Side-chain preferences of a minibinder against a DUF721 domain-containing protein

The target is a DUF721 domain-containing protein from Nevskiaceae, or possibly one domain of it. Its binding site is a helical surface of leucines and alanines, bordered by charged residues and neighbouring strands.

Target sequence: MNPQKFDGKPIGDWLRQQPSELRGLLDRARLLADINRALPSWSAEPWVALIRVANVRGETLVIHARTAAALVPLRYRSTALLAWLNQRFCLGCTKTEAKVKPEPAR

Starting minibinder, 90 residues: NVTEGMSEKEKKEFFKFILKQMFELLGIDENILDELEDEFEKVMKEIEELLNKLEKKDKKKFKKEMKKAYKKQDKEMGKEMAKLLKAHLQ

Predicted complex (target, then binder):
């Protein structure tokens, strides 16, 4: 399956046809996937590979770090990260929430 | 009721399996669904309500095929069931 299409339609068209809660979930999941794919383009620093954006809740960007080693550089860089993500993805986030949450194996 | 006889845990795993197959069809990392628990609960309720409005024969067919795919953990059959879910929700 071409990842940019579903059932022969561009993904954006298909998403608009779904029930509202399903559409919202799929929109959110795709946004998060795109955000995380873009993080290396923002910064090549090694600690960036240790974080992921787990959710966007209102004006809060929810970030999980694989280890505590990423929390200090994240704290110093969070304003720049917010600015870059807000511009690139039209998020409107004003703060970050960060915690250590190791990814499941796999 | 398409989920009749299922515990809340079984119902949650049932719909989660189906949505993960839909994520795969869309090229989205299926593990992202684990991060969207609150959104998933709302979607599960919406889908269940819509499926319960289907004609009796369609509801019975969907229930049978989705449970079969879930019990077998068959990704290819699960992808076909995700397509059927899409068709029944349109």
């Amino acid at each position: 399956m071409n990842p940019q299409k579903f059932d022969g339609k561009p993904i954006g068209d298909w998403l608009r046809q779904q029930p509202s809660e399903l559409r919202g979930l799929l929109d959110r999941a795709r946004l998060l996937a795109d955000i995380n794919r873009a993080l290396p383009s923002w910064s090549a620093e090694p600690w960036v590979a240790l974080i992921r954006v787990a959710n966007v809740r209102g004006e809060t960007l929810v970030i999980h770090a694989r280890t505590a080693a990423a929390l200090v550089p994240l704290r110093y860089r969070s304003t720049a990260l917010l600015a870059w993500l807000n511009q690139r993805f039209c998020l409107g986030c004003t703060k970050t929430e960060a915690k250590v949450k190791p990814e499941p194996a796999r | 009721n398409v989920t009749e006889g299922m515990s809340e845990k079984e119902k949650k795993e049932f719909f989660k399996f189906i949505l993960k197959q839909m994520f795969e069809l869309l090229g989205i990392d299926e593990n992202i669904l684990d991060e969207l628990e609150d959104e998933f609960e709302k979607v599960m309720k919406e889908i269940e309500e819509l499926l319960n409005k289907l004609e009796k024969k369609d509801k019975k067919k969907f229930k049978k095929e989705m449970k079969k795919a879930y019990k077998k953990q068959d990704k290819e059959m699960g992808k076909e069931m995700a397509k059927l879910l899409k068709a029944h929700l349109q």

The binder initially engages mainly through its first two helices and the loop between them. All structures and binding changes described here are computed from predicted interfaces, not measured. Each variant is built on the running best, and every substituted residue belongs to the binder.

1. This variant has serine in place of Leu36, histidine in place of Phe40 and tyrosine in place of Gln90. Only Leu36 is firmly engaged, against target Leu25, Arg28, Ala29 and Leu32. The predicted outcome is a loss of binding. No reliable binding arrangement emerges, plausibly because small, polar serine cannot cover that hydrophobic patch.

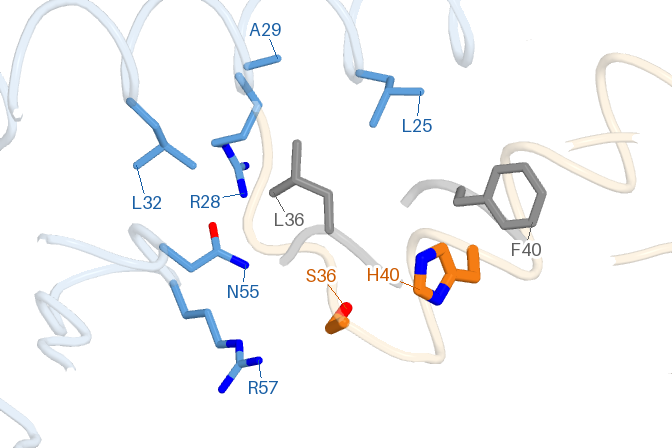
Serine in place of Leu36 and histidine in place of Phe40, overlaid on the earlier pose near target Leu25, Arg28, Ala29 and Leu32, with old side chains gray, new ones orange and target residues blue. Dashes in these pictures mark polar contacts in a single prediction; the discussion ignores those that don't recur across predictions.

2. Glycine in place of Glu35 accompanies phenylalanine in place of Met44. Glu35 forms a salt bridge with target Arg52 and touches target Ala54; Met44 has no lasting contact. The variant is predicted to enhance affinity and becomes the running best. The Gly35 backbone hydrogen-bonds to target Asn55, suggesting that losing the side chain allows a closer approach.

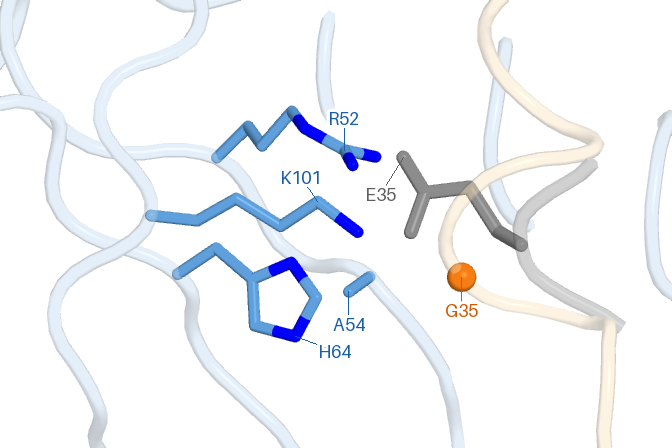
Glycine in place of Glu35, near target Arg52 and Ala54.

3. Glutamate in place of Leu26 joins tyrosine in place of Glu39. Binder Leu26 touches target Leu26, while Glu39 engages target Leu25, Arg28 and Asn55. Adopting both is expected to improve binding, and they are kept. Glu26 forms a salt bridge and backbone hydrogen bond with target Arg30, while Tyr39 retains its predecessor's partners. The new charge pair may explain the gain, although neither substitution is isolated.

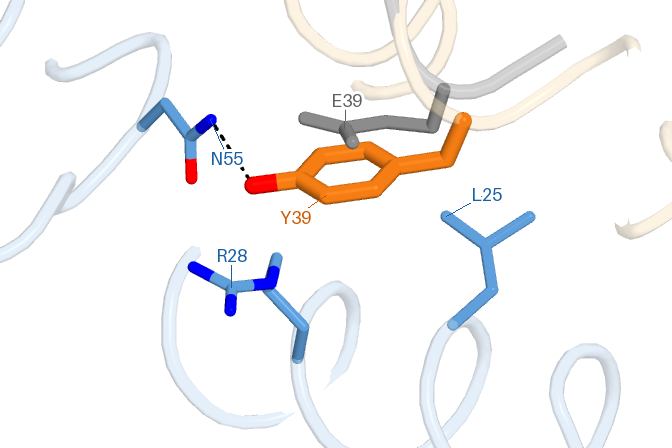
Tyrosine in place of Glu39, near target Leu25, Arg28 and Asn55.

4. The substitutions are lysine in place of Glu4, glutamate in place of Tyr39 and alanine in place of His88. Only Tyr39 has steady partners, target Leu25, Arg28 and Asn55. Modelled binding deteriorates versus the running best. Glu39 regains its salt bridge with target Arg28 and Ala88 merely grazes the target, so the contacts leave the loss unexplained.

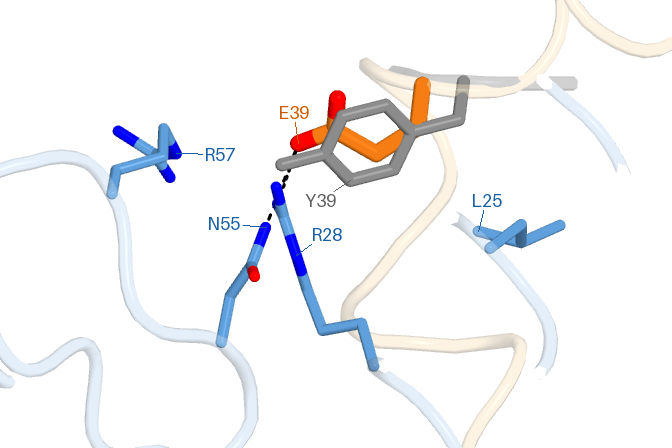
Glutamate in place of Tyr39, near target Leu25, Arg28 and Asn55.

5. This variant carries lysine in place of Glu24, alanine in place of Val43 and isoleucine in place of Lys53. Val43 touches target Glu21, Leu22 and Leu25, and Lys53 touches target Ile11. The variant is predicted to bind more tightly and becomes the running best. Ala43 retains target Glu21 and Leu22, while Lys24 and Ile53 lack steady partners. A smaller side chain may let helix 2 settle better.

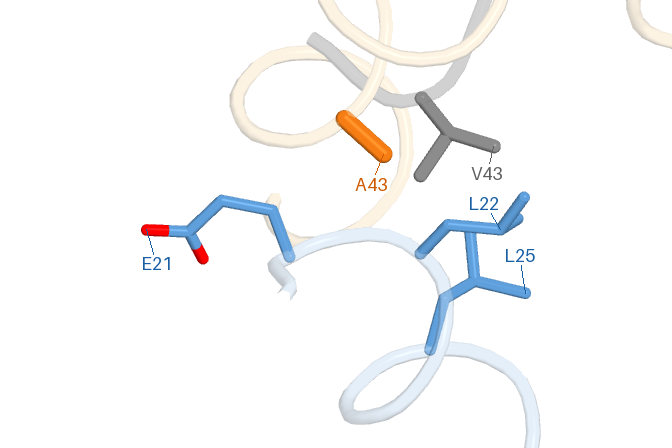
Alanine in place of Val43, near target Glu21, Leu22 and Leu25.

6. Lysines in place of Glu4 and Glu8 accompany aspartate in place of Asn52, all at positions without stable target contact. The computed outcome is a loss of binding. No new contacts account for it, although added positive charge may suit an arginine-rich site poorly.

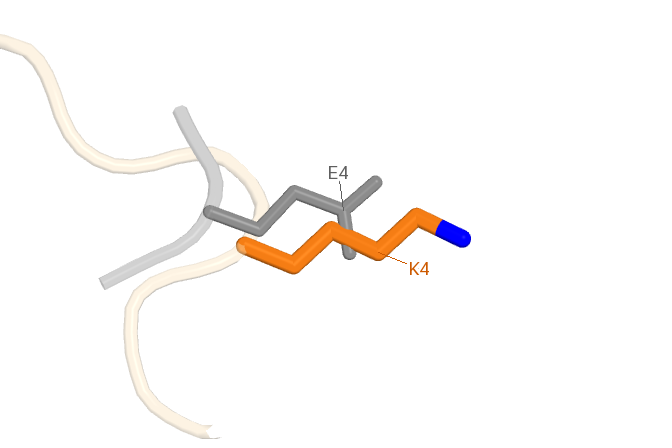
Lysine in place of Glu4, with no target residue close enough to draw.

7. Glycine in place of Gln73 joins isoleucine in place of Leu85; neither original residue steadily touches the target. The variant is predicted to lower affinity greatly. The replacements also lack partners, yet the binder shifts and its Phe23 leaves target Leu25. An indirect effect through loop flexibility or helix packing is plausible.

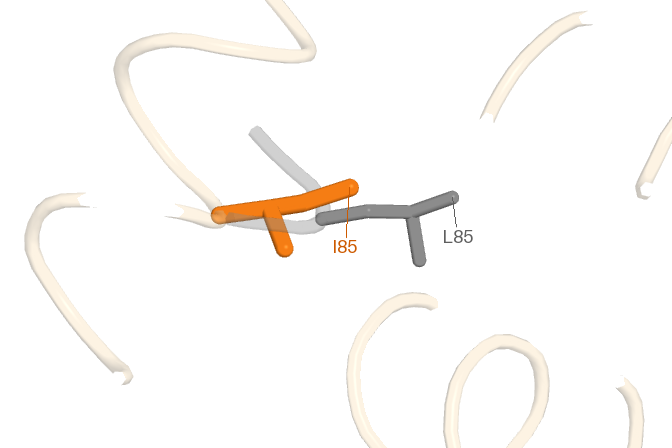
Isoleucine in place of Leu85, with no target residue close enough to draw.

8. The substitutions are aspartate in place of Asn31, leucine in place of Glu46 and aspartate in place of Leu89. Glu46 hydrogen-bonds to target Ser20 and the backbone of target Glu21 and Leu22; Leu89 engages target Leu22 and Arg23. Adopting them is expected to weaken binding severely. The binder moves, Asp89 disengages and Leu46 offers only packing. Lost hydrogen bonds and hydrophobic cover probably both matter.

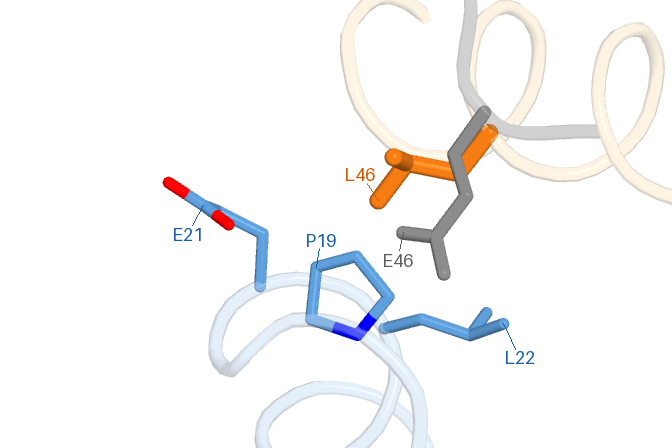
Leucine in place of Glu46, with the old binder overlaid on the new pose near target Pro19, Glu21 and Leu22.

9. This variant has glutamate in place of Tyr39, alanine in place of Met77 and leucine in place of Lys86. Only Tyr39 is engaged, with target Gly24, Leu25 and Arg28. Predicted binding improves over the running best, and all three are kept. Glu39 pairs with target Arg28 and hydrogen-bonds to target Asn55, Leu86 brushes target Leu26, and binder Asp34 gains a salt bridge with target Arg52. Since Glu39 also appears in variant 4, its value may depend on the surrounding substitutions.

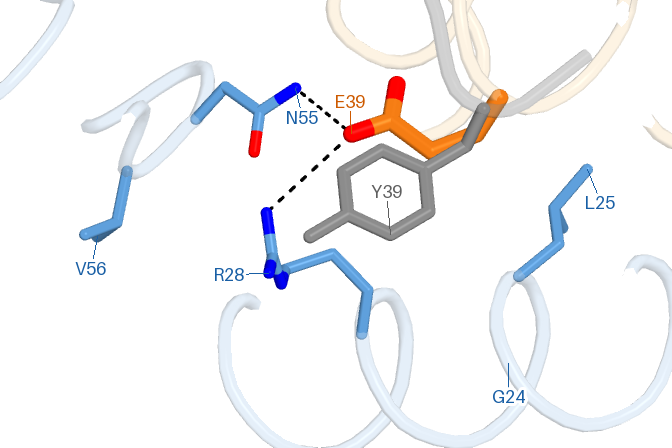
Glutamate in place of Tyr39, near target Gly24, Leu25, Arg28 and Asn55.

10. Aspartate in place of Glu26 comes with proline in place of Ile28 and alanine in place of His88. Glu26 pairs with target Arg30, and Ile28 covers target Ala29, Arg30 and Ala33. The predicted outcome is weaker engagement. Asp26 preserves the salt bridge but Pro28 only skims the surface, pointing to poorer loop packing.

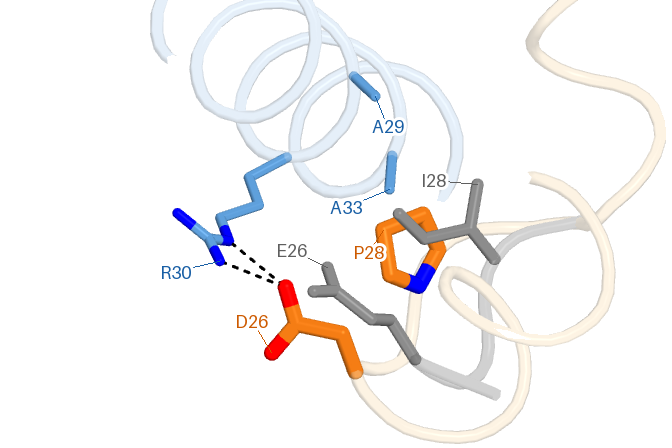
Proline in place of Ile28 and aspartate in place of Glu26, near target Ala29, Arg30 and Ala33.

11. The substitutions are glutamine in place of Glu30, tyrosine in place of Asn31 and aspartate in place of Glu46. Asn31 grazes target Arg52, while Glu46 holds target residues 20 to 22. The variant is modelled as strongly affinity-lowering. Tyr31 rests against target Arg52, which loses its salt bridge to binder Asp34, and Asp46 still bonds to the target backbone. Crowding by tyrosine or aspartate's shorter reach could be responsible.

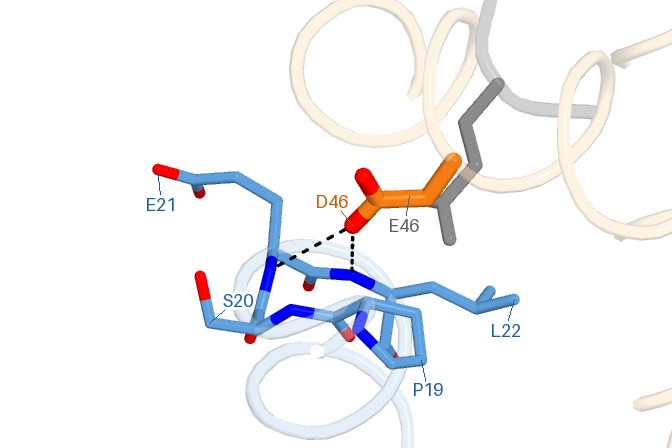
Aspartate in place of Glu46, near target Pro19, Ser20, Glu21 and Leu22.

12. Methionines in place of Asp34 and Asp38 accompany tyrosine in place of Glu39. Asp34 and Glu39 pair with target Arg52 and Arg28 respectively, and Asp38 brushes target Arg57. Taking on all three is expected to cause a large loss of binding. The binder cannot be placed reliably. Because Tyr39 is tolerated in variant 3, removing several acids opposite arginines is the likelier cause.

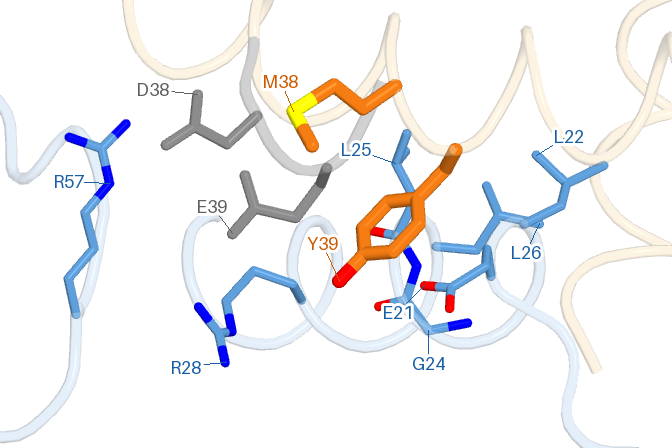
Tyrosine in place of Glu39 and methionine in place of Asp38, overlaid on the earlier pose near target Leu25, Arg28 and Arg57.

13. Glycine in place of Asn31 joins glutamate in place of Ala43. Asn31 is peripheral, whereas Ala43 sits against target Glu21 and Leu22. Computed binding deteriorates versus the running best. Both replacements make hydrogen bonds, but Glu43 lies close to target Glu21, and repulsion between them probably outweighs those gains.

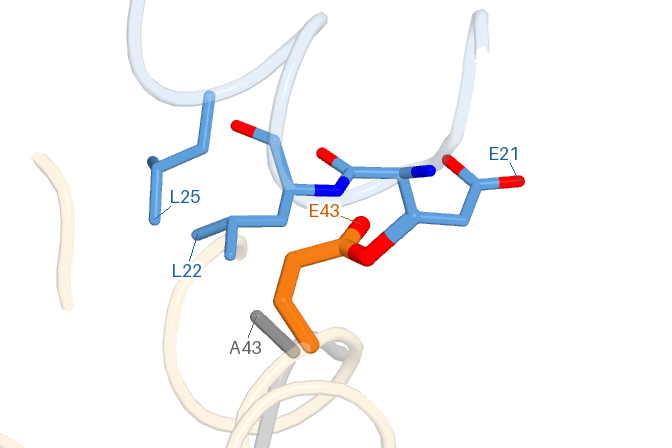
Glutamate in place of Ala43, near target Glu21, Leu22 and Leu25.

14. This variant carries alanine in place of Gly35, glutamine in place of Lys42 and alanine in place of Leu89. Gly35 bonds to target Asn55 and Arg57, Lys42 touches target Glu21, and Leu89 engages target Leu22 and Arg23. The variant is predicted to bind far less tightly than the running best. The binder shifts and all three positions disengage, so each substitution may contribute.

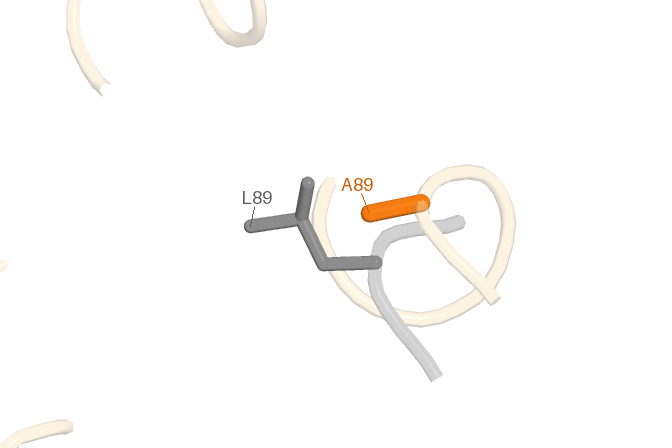
Alanine in place of Leu89, with the old binder overlaid on the new pose and no target residue close enough to draw.

15. The substitutions are glutamine in place of Met22, leucine in place of Glu26 and valine in place of Ile28. The original residues cover target Leu26, Ala29, Arg30 and Ala33. The modelled outcome is a loss of binding. In a shifted pose, Gln22 disengages, binder Leu26 cannot form the salt bridge, and Val28 retains only target Ala33. Reduced packing and charge pairing probably combine.

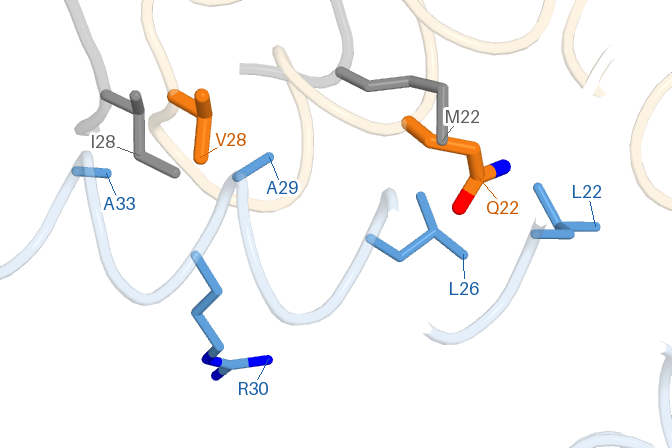
Valine in place of Ile28 and glutamine in place of Met22, near target Leu26, Ala29, Arg30 and Ala33.

16. Tyrosine in place of Gly27 comes with phenylalanine in place of Ile32 and leucine in place of Phe40. The Gly27 backbone bonds to target Arg37, Ile32 covers target Ala29, Leu32 and Ala33, and Phe40 grazes target Leu25. The variant is predicted to lower affinity sharply. Tyr27 loses the hydrogen bond and Phe32 trades target Ala29 for target Asn36, suggesting that aromatic bulk fits poorly here.

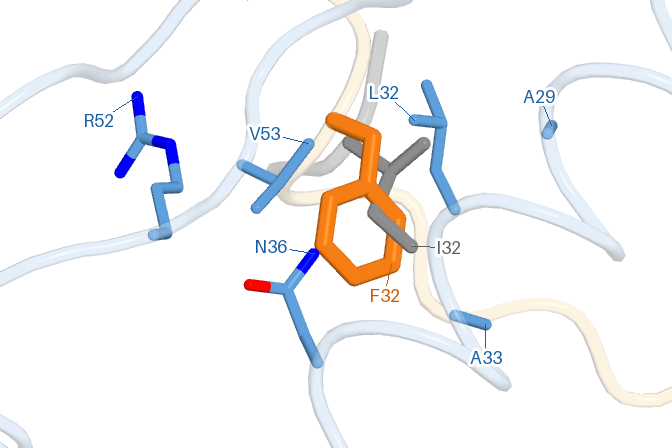
Phenylalanine in place of Ile32, near target Ala29, Leu32, Ala33 and Asn36.

17. Arginine in place of Lys20 joins isoleucine in place of Leu86. Lys20 has no steady partner, and Leu86 brushes target Leu26. Adopting both is expected to leave binding about the same, and the running best stands. Neither replacement engages the target, consistent with conservative changes at the periphery.

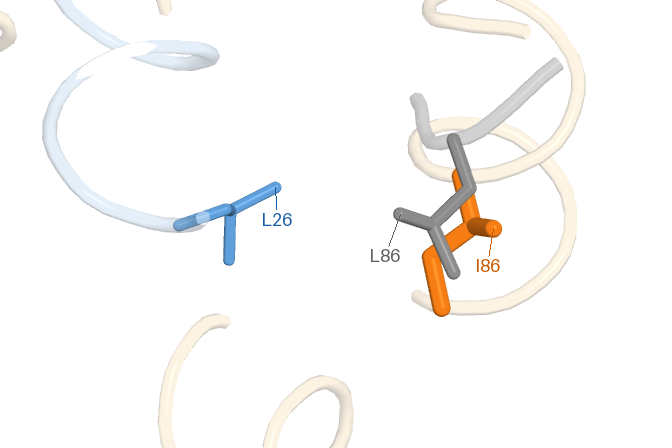
Isoleucine in place of Leu86, near target Leu26.

The best design overall is variant 9, predicted to bind far better than the starting minibinder. It carries Lys24, Glu26, Gly35, Ala43, Phe44, Ile53, Ala77 and Leu86, with the original Glu39 restored.

Final sequence: NVTEGMSEKEKKEFFKFILKQMFKLEGIDENILDGLEDEFEKAFKEIEELLNILEKKDKKKFKKEMKKAYKKQDKEAGKEMAKLLLAHLQ

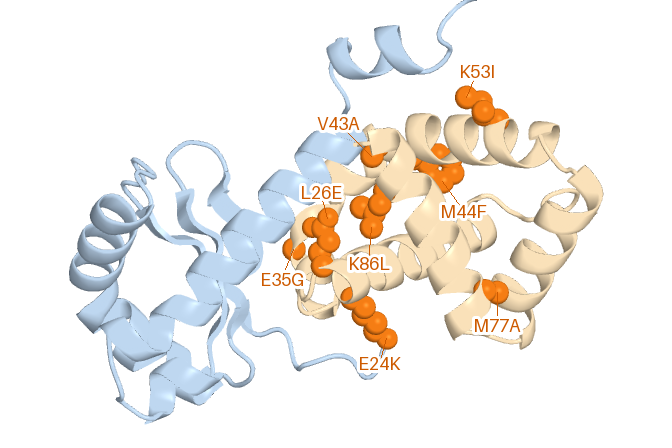
The final complex, with the target pale blue, the binder pale orange and side chains that differ from the start as orange spheres.

The predictions favor a hydrophobic centre with a complementary polar rim, although grouped substitutions make each residue's share an inference. Binder Met22, Phe23, Ile28, Ile32 and Leu36 cover the target helix from Leu25 to Ala33, while binder Leu89 covers target Leu22. Around them, binder Glu26, Asp34 and Glu39 meet target Arg30, Arg52 and Arg28 respectively, with tyrosine also workable at position 39. Binder Glu46 supplies hydrogen bonds to target residues 20 to 22. Small residues are favored at close approaches: glycine at binder positions 27 and 35, and alanine at 43. The predictions disfavor polar replacements in the hydrophobic centre, aromatic bulk at binder positions 27, 31 and 32, an acid at position 43, and removal of several arginine-facing acids together. Even positions without target contact cannot be assumed free to change.